# Nanobody edits against a cyanobacterial rhodanese-like protein

The target is a rhodanese-like protein from Cyanobacterium, possibly a single domain of it.

Target sequence: MNFNSINVQELAQILAEENQAIQLIDVREEMEAQIASIPQFKLLPLSKYEQWANKIKEEFNPELETIVICHHGIRSANMCQWLVAQGFKNVKNVVGGIDAYSIYVDNTINRY

Starting nanobody (numbered sequentially, like the target): EVQLVESGGGLVQAGGSLRLSCVASGITIDDSVMAWYRQPPGNERDWVATIVGSLTQYADSVKGRFTVSRDNAKNTLYLQMNSLEPEDTATYYCWDADTMIWGQGTLVTVSS

Here is the predicted structure of the unmutated complex.
Amino acid sequence: MNFNSINVQELAQILAEENQAIQLIDVREEMEAQIASIPQFKLLPLSKYEQWANKIKEEFNPELETIVICHHGIRSANMCQWLVAQGFKNVKNVVGGIDAYSIYVDNTINRY
Amino acid sequence: EVQLVESGGGLVQAGGSLRLSCVASGITIDDSVMAWYRQPPGNERDWVATIVGSLTQYADSVKGRFTVSRDNAKNTLYLQMNSLEPEDTATYYCWDADTMIWGQGTLVTVSS
Repeated sequence: MNFNSINVQELAQILAEENQAIQLIDVREEMEAQIASIPQFKLLPLSKYEQWANKIKEEFNPELETIVICHHGIRSANMCQWLVAQGFKNVKNVVGGIDAYSIYVDNTINRY
Repeated sequence: EVQLVESGGGLVQAGGSLRLSCVASGITIDDSVMAWYRQPPGNERDWVATIVGSLTQYADSVKGRFTVSRDNAKNTLYLQMNSLEPEDTATYYCWDADTMIWGQGTLVTVSS
């Protein structure tokens, strides 16, 4: 089983529901998060993969819906594939990333 | 096949300079998130510098001495290392976020 994709309008609807059972992961680097961030997402920088990867199922529940974002949707797609390999059952990639979210949903978020 | 190949390491006296190169093949590094890491002998791999588009960030221990850059036409990431200290002795690795691939590393030895 592979992961699914959502667009930024679907992400906005999910964020508005404030469902705390949905796990939200941002795989961008810390400097990127300093420029622009969506507060509900937990930052797991890919550069620090070796520090967090073996604890992924301690921090997150593989049975819960998990949504992954990055800047443009490429890094997060790779993370989604990895999460499926770890046994995560419902994984979604945000197409266009936070950049598309800034353009189409919330223009107060800085672009870079 | 995607590969990152570092070069430019060697033996240098304290106060000297080296320029490391990381040549990418099988991918285009244009606009990707790339980083340099180093692993001192007997220690864990440490973050050195990250480049995201035109933005750069450095570890405190190398700020003002090291500069990361890239040449998209040559598909190459660079690390200019100035004012080298014995504590900079390490194997230096480049990393690409989109592919999550590491280079094989290039050894830098700084002698007093």

All structures and outcomes here are a model's predictions, plausible but unchecked by experiment.

## The three binding loops

What happens when the binder takes Val52His in CDR2 together with Asp98Ser and Met100Phe in CDR3? Computed binding goes up sharply, and this design becomes the reference. Met100 lay against the target's Leu46 and Tyr49, while Phe100 also reaches Asn78, Met79 and Trp82. Ser98 forms a backbone hydrogen bond to target Asn78, which Asp98 only grazed. His52 keeps valine's contact with target Glu32 but gives up Met31 and Tyr112.

The pose also shifts, bringing the binder's Val33 and Ala35 against target Ser47 and taking its Leu55 away from target Ile35. With so much changing, no single edit can take the credit.

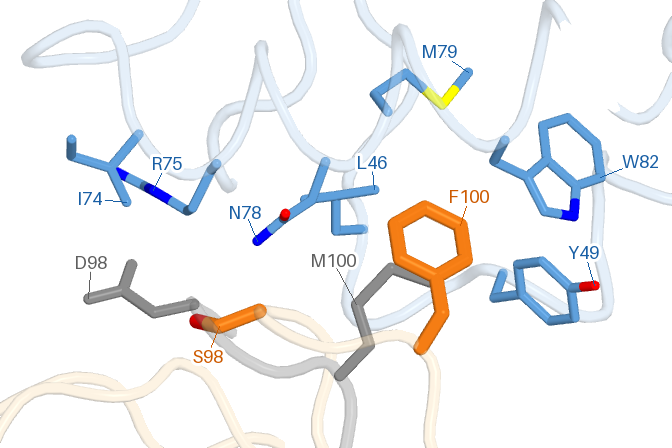
Met100Phe and Asp98Ser near target Leu46, Tyr49, Asn78, Met79 and Trp82, with old side chains in gray, new ones in orange and target residues in blue. Throughout, dashed lines are the polar contacts of just the one model drawn; only those that persist from model to model count as bonds in the text.

How does Val33Tyr fare in the binder's CDR1? It is much less likely to bind, by the model, and is dropped. Val33 sits among the target's Glu29, Ser47 and Arg75, whereas the tyrosine variant has no reliable placement. A large ring probably cannot fit there without disturbing its neighbors.

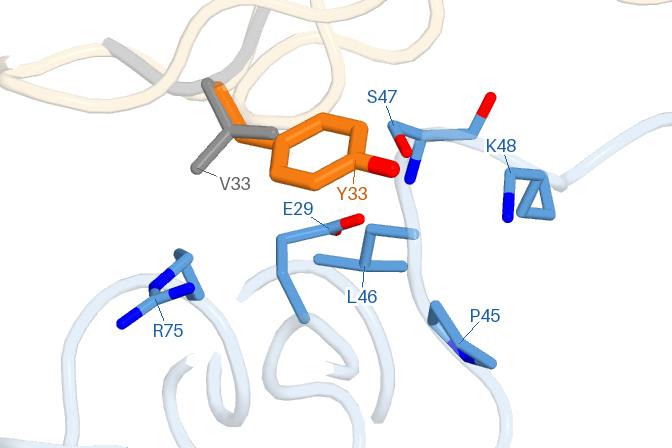
Val33Tyr, laid onto the earlier pose, near target Glu29, Ser47 and Arg75.

What about Leu55Gln in CDR2 with Ala97Arg and Thr99Asp in CDR3? The combination is predicted to be highly damaging, so the reference stands. Binder Leu55 touched target Met31, binder Ala97 touched target Leu46, and Thr99 had no steady partner. The model cannot settle on a pose for the variant. Putting polar or charged groups against those greasy side chains may be costly, but the edits cannot be separated.

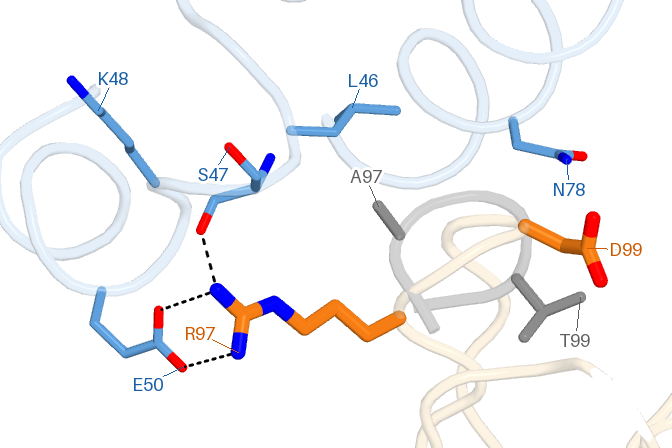
Ala97Arg and Thr99Asp near target Leu46, Ser47 and Asn78.

## CDR3 and the helix around target Asn78

What does the binder's Ser98Leu do? It is predicted to be tolerated, with no real gain, and serine stays. Leucine keeps the backbone hydrogen bond to target Asn78 and adds contact with Arg75. A bond made through the backbone needs no particular side chain, which may explain the indifference.

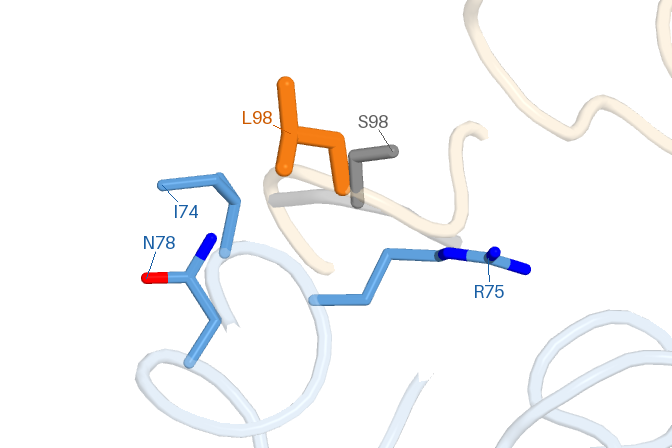
Ser98Leu beside target Ile74, Arg75 and Asn78.

How does the binder respond to Phe100Trp? The modelled interface deteriorates badly, and the edit is set aside. Phenylalanine nestles in a mostly hydrophobic patch formed by target Leu46, Tyr49, Asn78, Met79 and Trp82. With tryptophan no dependable pose emerges, suggesting that its double ring suits this space poorly.

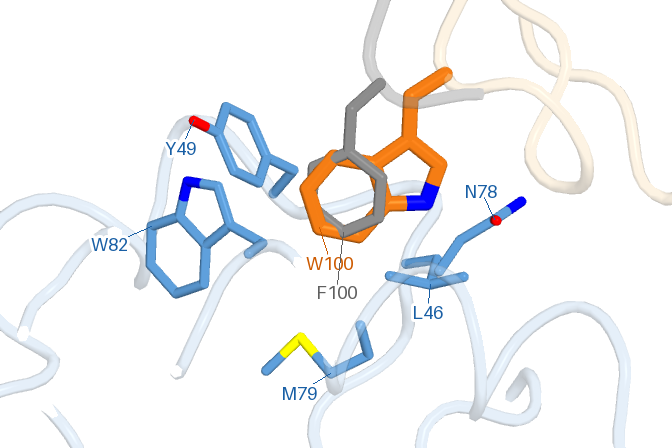
Phe100Trp at target Leu46, Tyr49, Asn78, Met79 and Trp82.

## CDR2 and target Met31

What comes of Leu55Met in the binder? Computed binding goes up, and Met55 joins the reference. Both side chains rest against target Met31, so a new partner does not explain the gain. Methionine is unbranched and flexible, and may simply mold better to the same nonpolar surface.

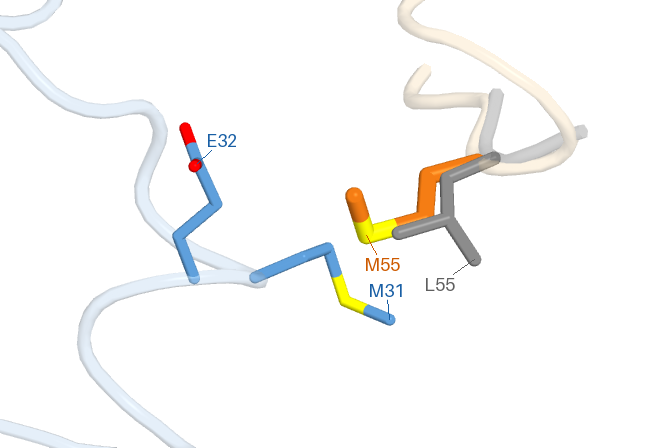
Leu55Met beside target Met31 and Glu32.

Does Ser54Asp, one position earlier, make a difference? Computed binding is essentially unchanged, and Ser54 stays. Neither side chain makes steady contact with the target, so the added negative charge presumably faces solvent.

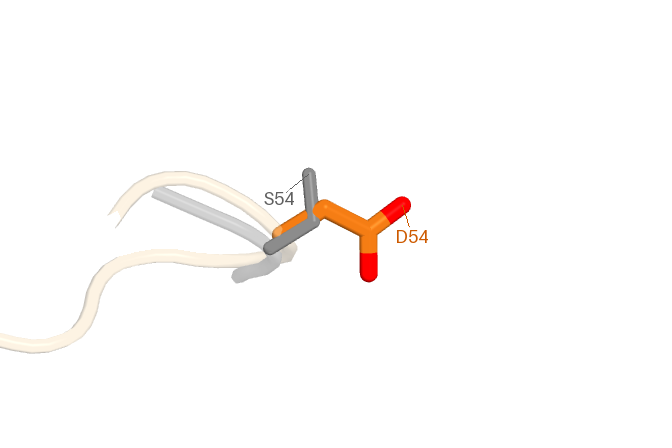
Ser54Asp, with no target residue close enough to be drawn.

## Binder positions 99 and 100, and CDR2 position 53

How does Phe100Trp behave now that the binder carries Met55? It is predicted to be strongly damaging and is discarded. This time tryptophan does find a pose, touching the same target residues as phenylalanine, but the binder's Gln57 loses its hydrogen bond to target Lys48. Accommodating the larger ring may strain the fit elsewhere.

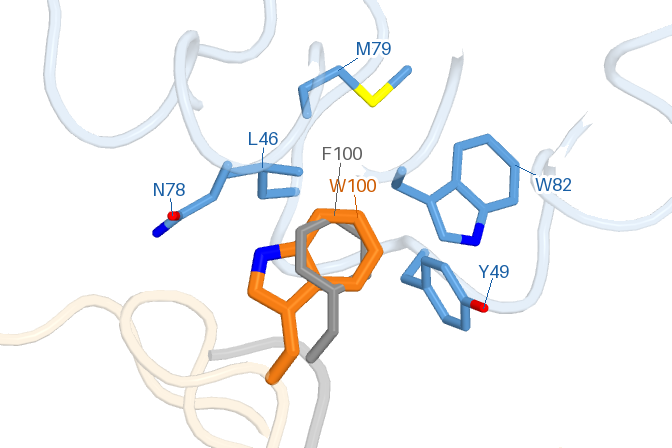
Phe100Trp among target Leu46, Tyr49, Asn78, Met79 and Trp82.

What is the effect of Thr99Asn next door? The modelled interface improves greatly, and Asn99 is carried forward. Threonine had no lasting target contact, and asparagine only brushes target Asn78. Meanwhile target Ser47 gains contact with binder Ala97 and loses it with binder Val33.

These small changes do not account for so large a gain. Asparagine adopts turn conformations more readily than the branched threonine, so it may help shape CDR3, though that is an inference.

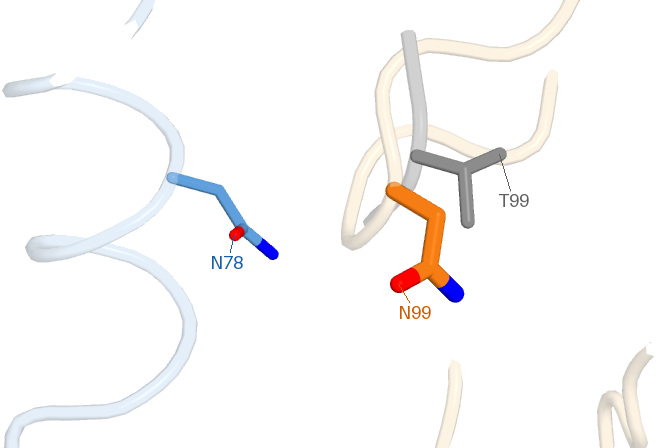
Thr99Asn near target Asn78.

What happens with Phe100Tyr, which adds a hydroxyl to the binder's ring? The design is less likely to bind, by the model, so phenylalanine remains. Tyrosine keeps most of the patch but loses target Met79, and the salt bridge from the binder's framework Arg45 to target Glu50 disappears. The polar tip may be awkward to bury here, nudging the ring out of place.

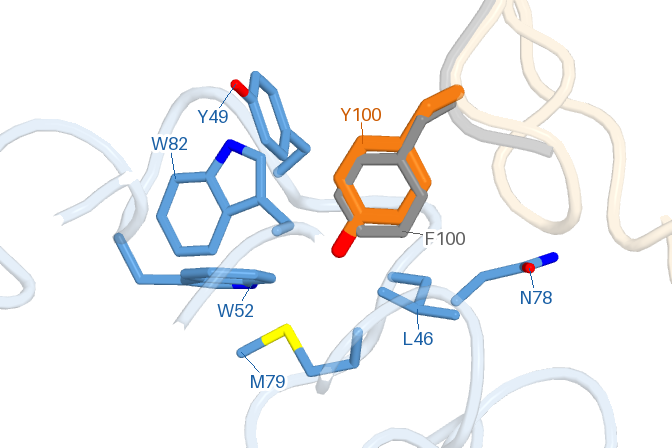
Phe100Tyr near target Leu46, Tyr49, Trp52, Asn78, Met79 and Trp82.

And Gly53Asp, back in the binder's CDR2? It is predicted to be about neutral and is not kept. Position 53 has no steady target partner before or after. Like its neighbor 54, it appears to accept a charge without benefiting from it.

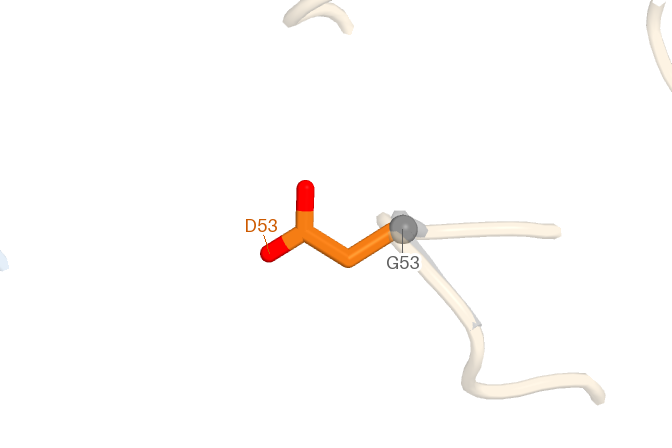
Gly53Asp, with no target residue near enough to show.

What does Phe100Met, a return to the binder's starting residue, do? Computed binding holds roughly level, and the reference keeps Phe100. Methionine now reaches the same target residues as phenylalanine, from Leu46 to Trp82, and binder Ser98 picks up contact with target Arg75.

An aromatic ring therefore seems optional. This also cautions against attributing the first trial's gain to phenylalanine alone, since methionine covers the whole patch in the present design.

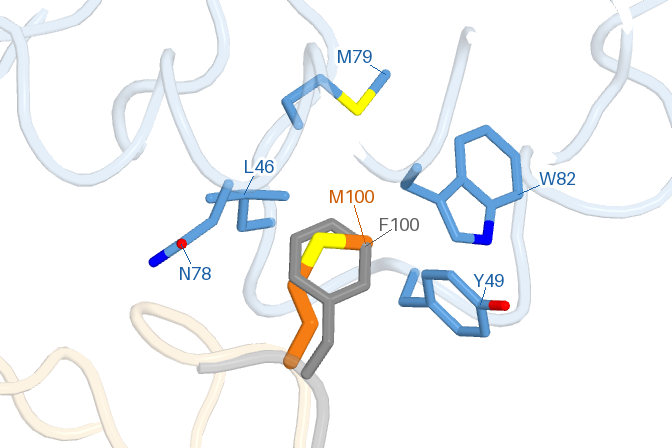
Phe100Met among target Leu46, Tyr49, Asn78, Met79 and Trp82.

How do the binder edits Thr56Ile, Ser98Val and Phe100Ile fare together? Computed binding drops steeply, and none is retained. Position 56 still only skims target Met31, and Val98 keeps the backbone bond to target Asn78 while adding contact with Arg75. Ile100, however, lets go of the hydrophobic patch and merely grazes Asn78.

The binder's Arg45 also loses its salt bridge to target Glu50, and its Ala97 parts from target Ser47. Isoleucine's shorter reach at position 100 is the likeliest cause, although this trial does not isolate it.

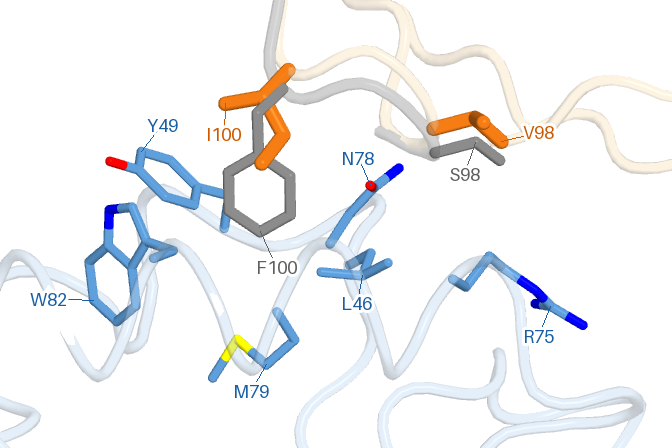
Phe100Ile and Ser98Val near target Leu46, Tyr49, Arg75, Asn78, Met79 and Trp82.

## Around the target's Leu46 and Ser47 loop

What follows from Trp95Val at the base of the binder's CDR3? The design is far less likely to bind, by the model, and Trp95 stays. Tryptophan hydrogen bonds to the backbone of target Leu46 and lies against Ser47 and Tyr49. Valine has neither the ring's donor nor its broad face, which probably explains why no convincing pose is found.

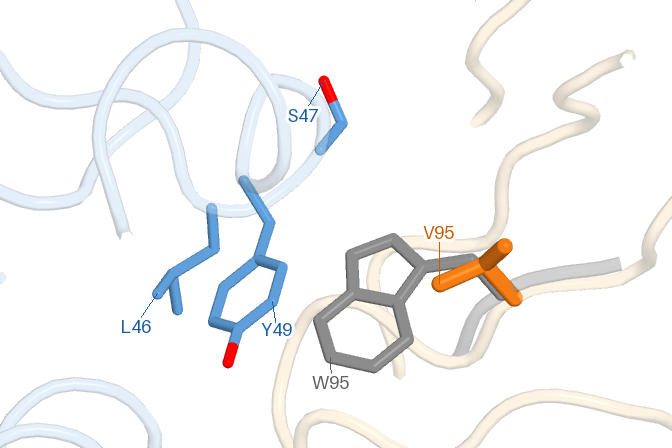
Trp95Val, laid onto the earlier pose, near target Leu46, Ser47 and Tyr49.

What if the binder combines Val33Tyr, Ser98Asn and Phe100Trp? The modelled interface deteriorates severely, leaving the reference unchanged. Tyr33 adds target Glu32 to valine's partners, Asn98 keeps the backbone bond and touches target Ile74, and Trp100 covers the usual patch.

Yet the pose shifts. The binder's framework Tyr37 loses its hydrogen bonds to the backbone of target Ser47, Tyr49 and Glu50. It forms a different bond to Ser47, and binder His52 bonds to target His71, but these apparently do not compensate. Both bulky edits were damaging alone, so Asn98 need not be at fault.

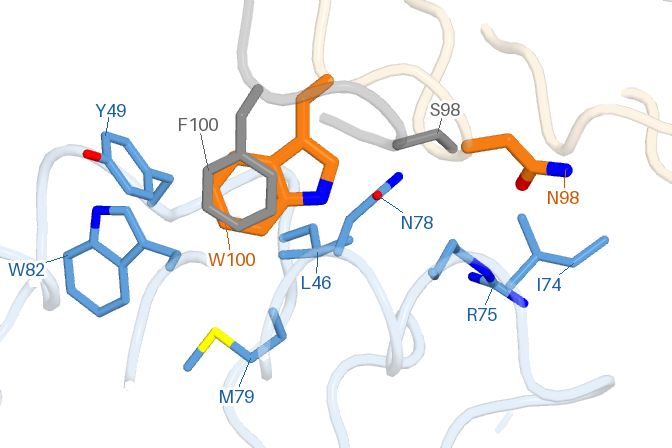
Phe100Trp and Ser98Asn near target Leu46, Tyr49, Ile74, Asn78, Met79 and Trp82.

Where do Ala35Tyr, Met55Phe and Phe100Val, one in each binder loop, lead? Together they are predicted to be very damaging, and all are dropped. Binder Ala35 sat against target Ser47, Met55 against target Met31, and Phe100 in the hydrophobic patch. The variant has no trustworthy pose. Crowding at 35 and lost reach at 100 are both plausible causes, and the effect of Phe55 remains unknown.

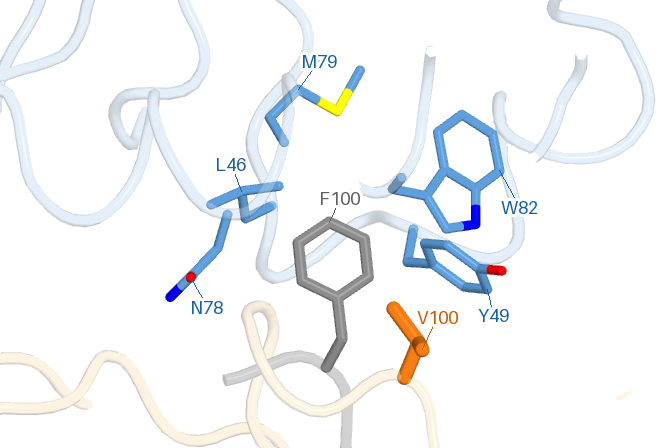
Phe100Val, laid onto the earlier pose, near target Leu46, Tyr49, Asn78, Met79 and Trp82.

## What this target wants from a binder

The best design carries Val52His, Leu55Met, Asp98Ser, Thr99Asn and Met100Phe. It has a confidently modelled interface and is predicted to be far more likely to bind than the start.

Its sequence: EVQLVESGGGLVQAGGSLRLSCVASGITIDDSVMAWYRQPPGNERDWVATIHGSMTQYADSVKGRFTVSRDNAKNTLYLQMNSLEPEDTATYYCWDASNFIWGQGTLVTVSS

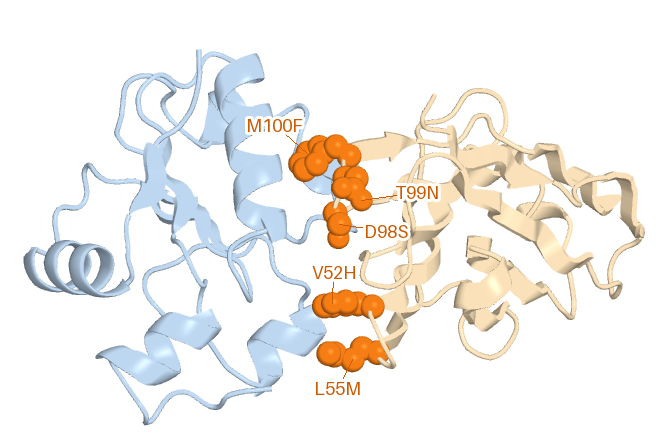
The whole final complex, with the target in pale blue, the binder in pale orange and side chains that differ from the start as orange spheres.

The predictions favor a binder that holds the target's stretch from Leu46 to Glu50 with both CDR3 and framework. Binder Trp95 and Tyr37 hydrogen bond to its backbone, Thr50 bonds to target Ser47, Gln57 bonds to target Lys48 and Glu30, and Arg45 pairs with target Glu50. Of these, only Trp95 was edited, so the case for the others rests on their contacts.

At binder position 100, the model prefers a nonpolar side chain with reach but moderate bulk, phenylalanine or methionine, for the patch of target Leu46, Tyr49, Met79 and Trp82. It also favors methionine at 55 against target Met31 and asparagine at 99, with His52 retained beside target Glu32. Position 98 contributes through its backbone and accepts serine or leucine, while 53 and 54 tolerate aspartate.

The predictions argue against tyrosine at 33, valine at 95, and tryptophan or tyrosine at 100. With less certainty, since the evidence comes from combined edits, they also discourage short branched residues at 100 and large replacements for the binder's Ala35 and Ala97.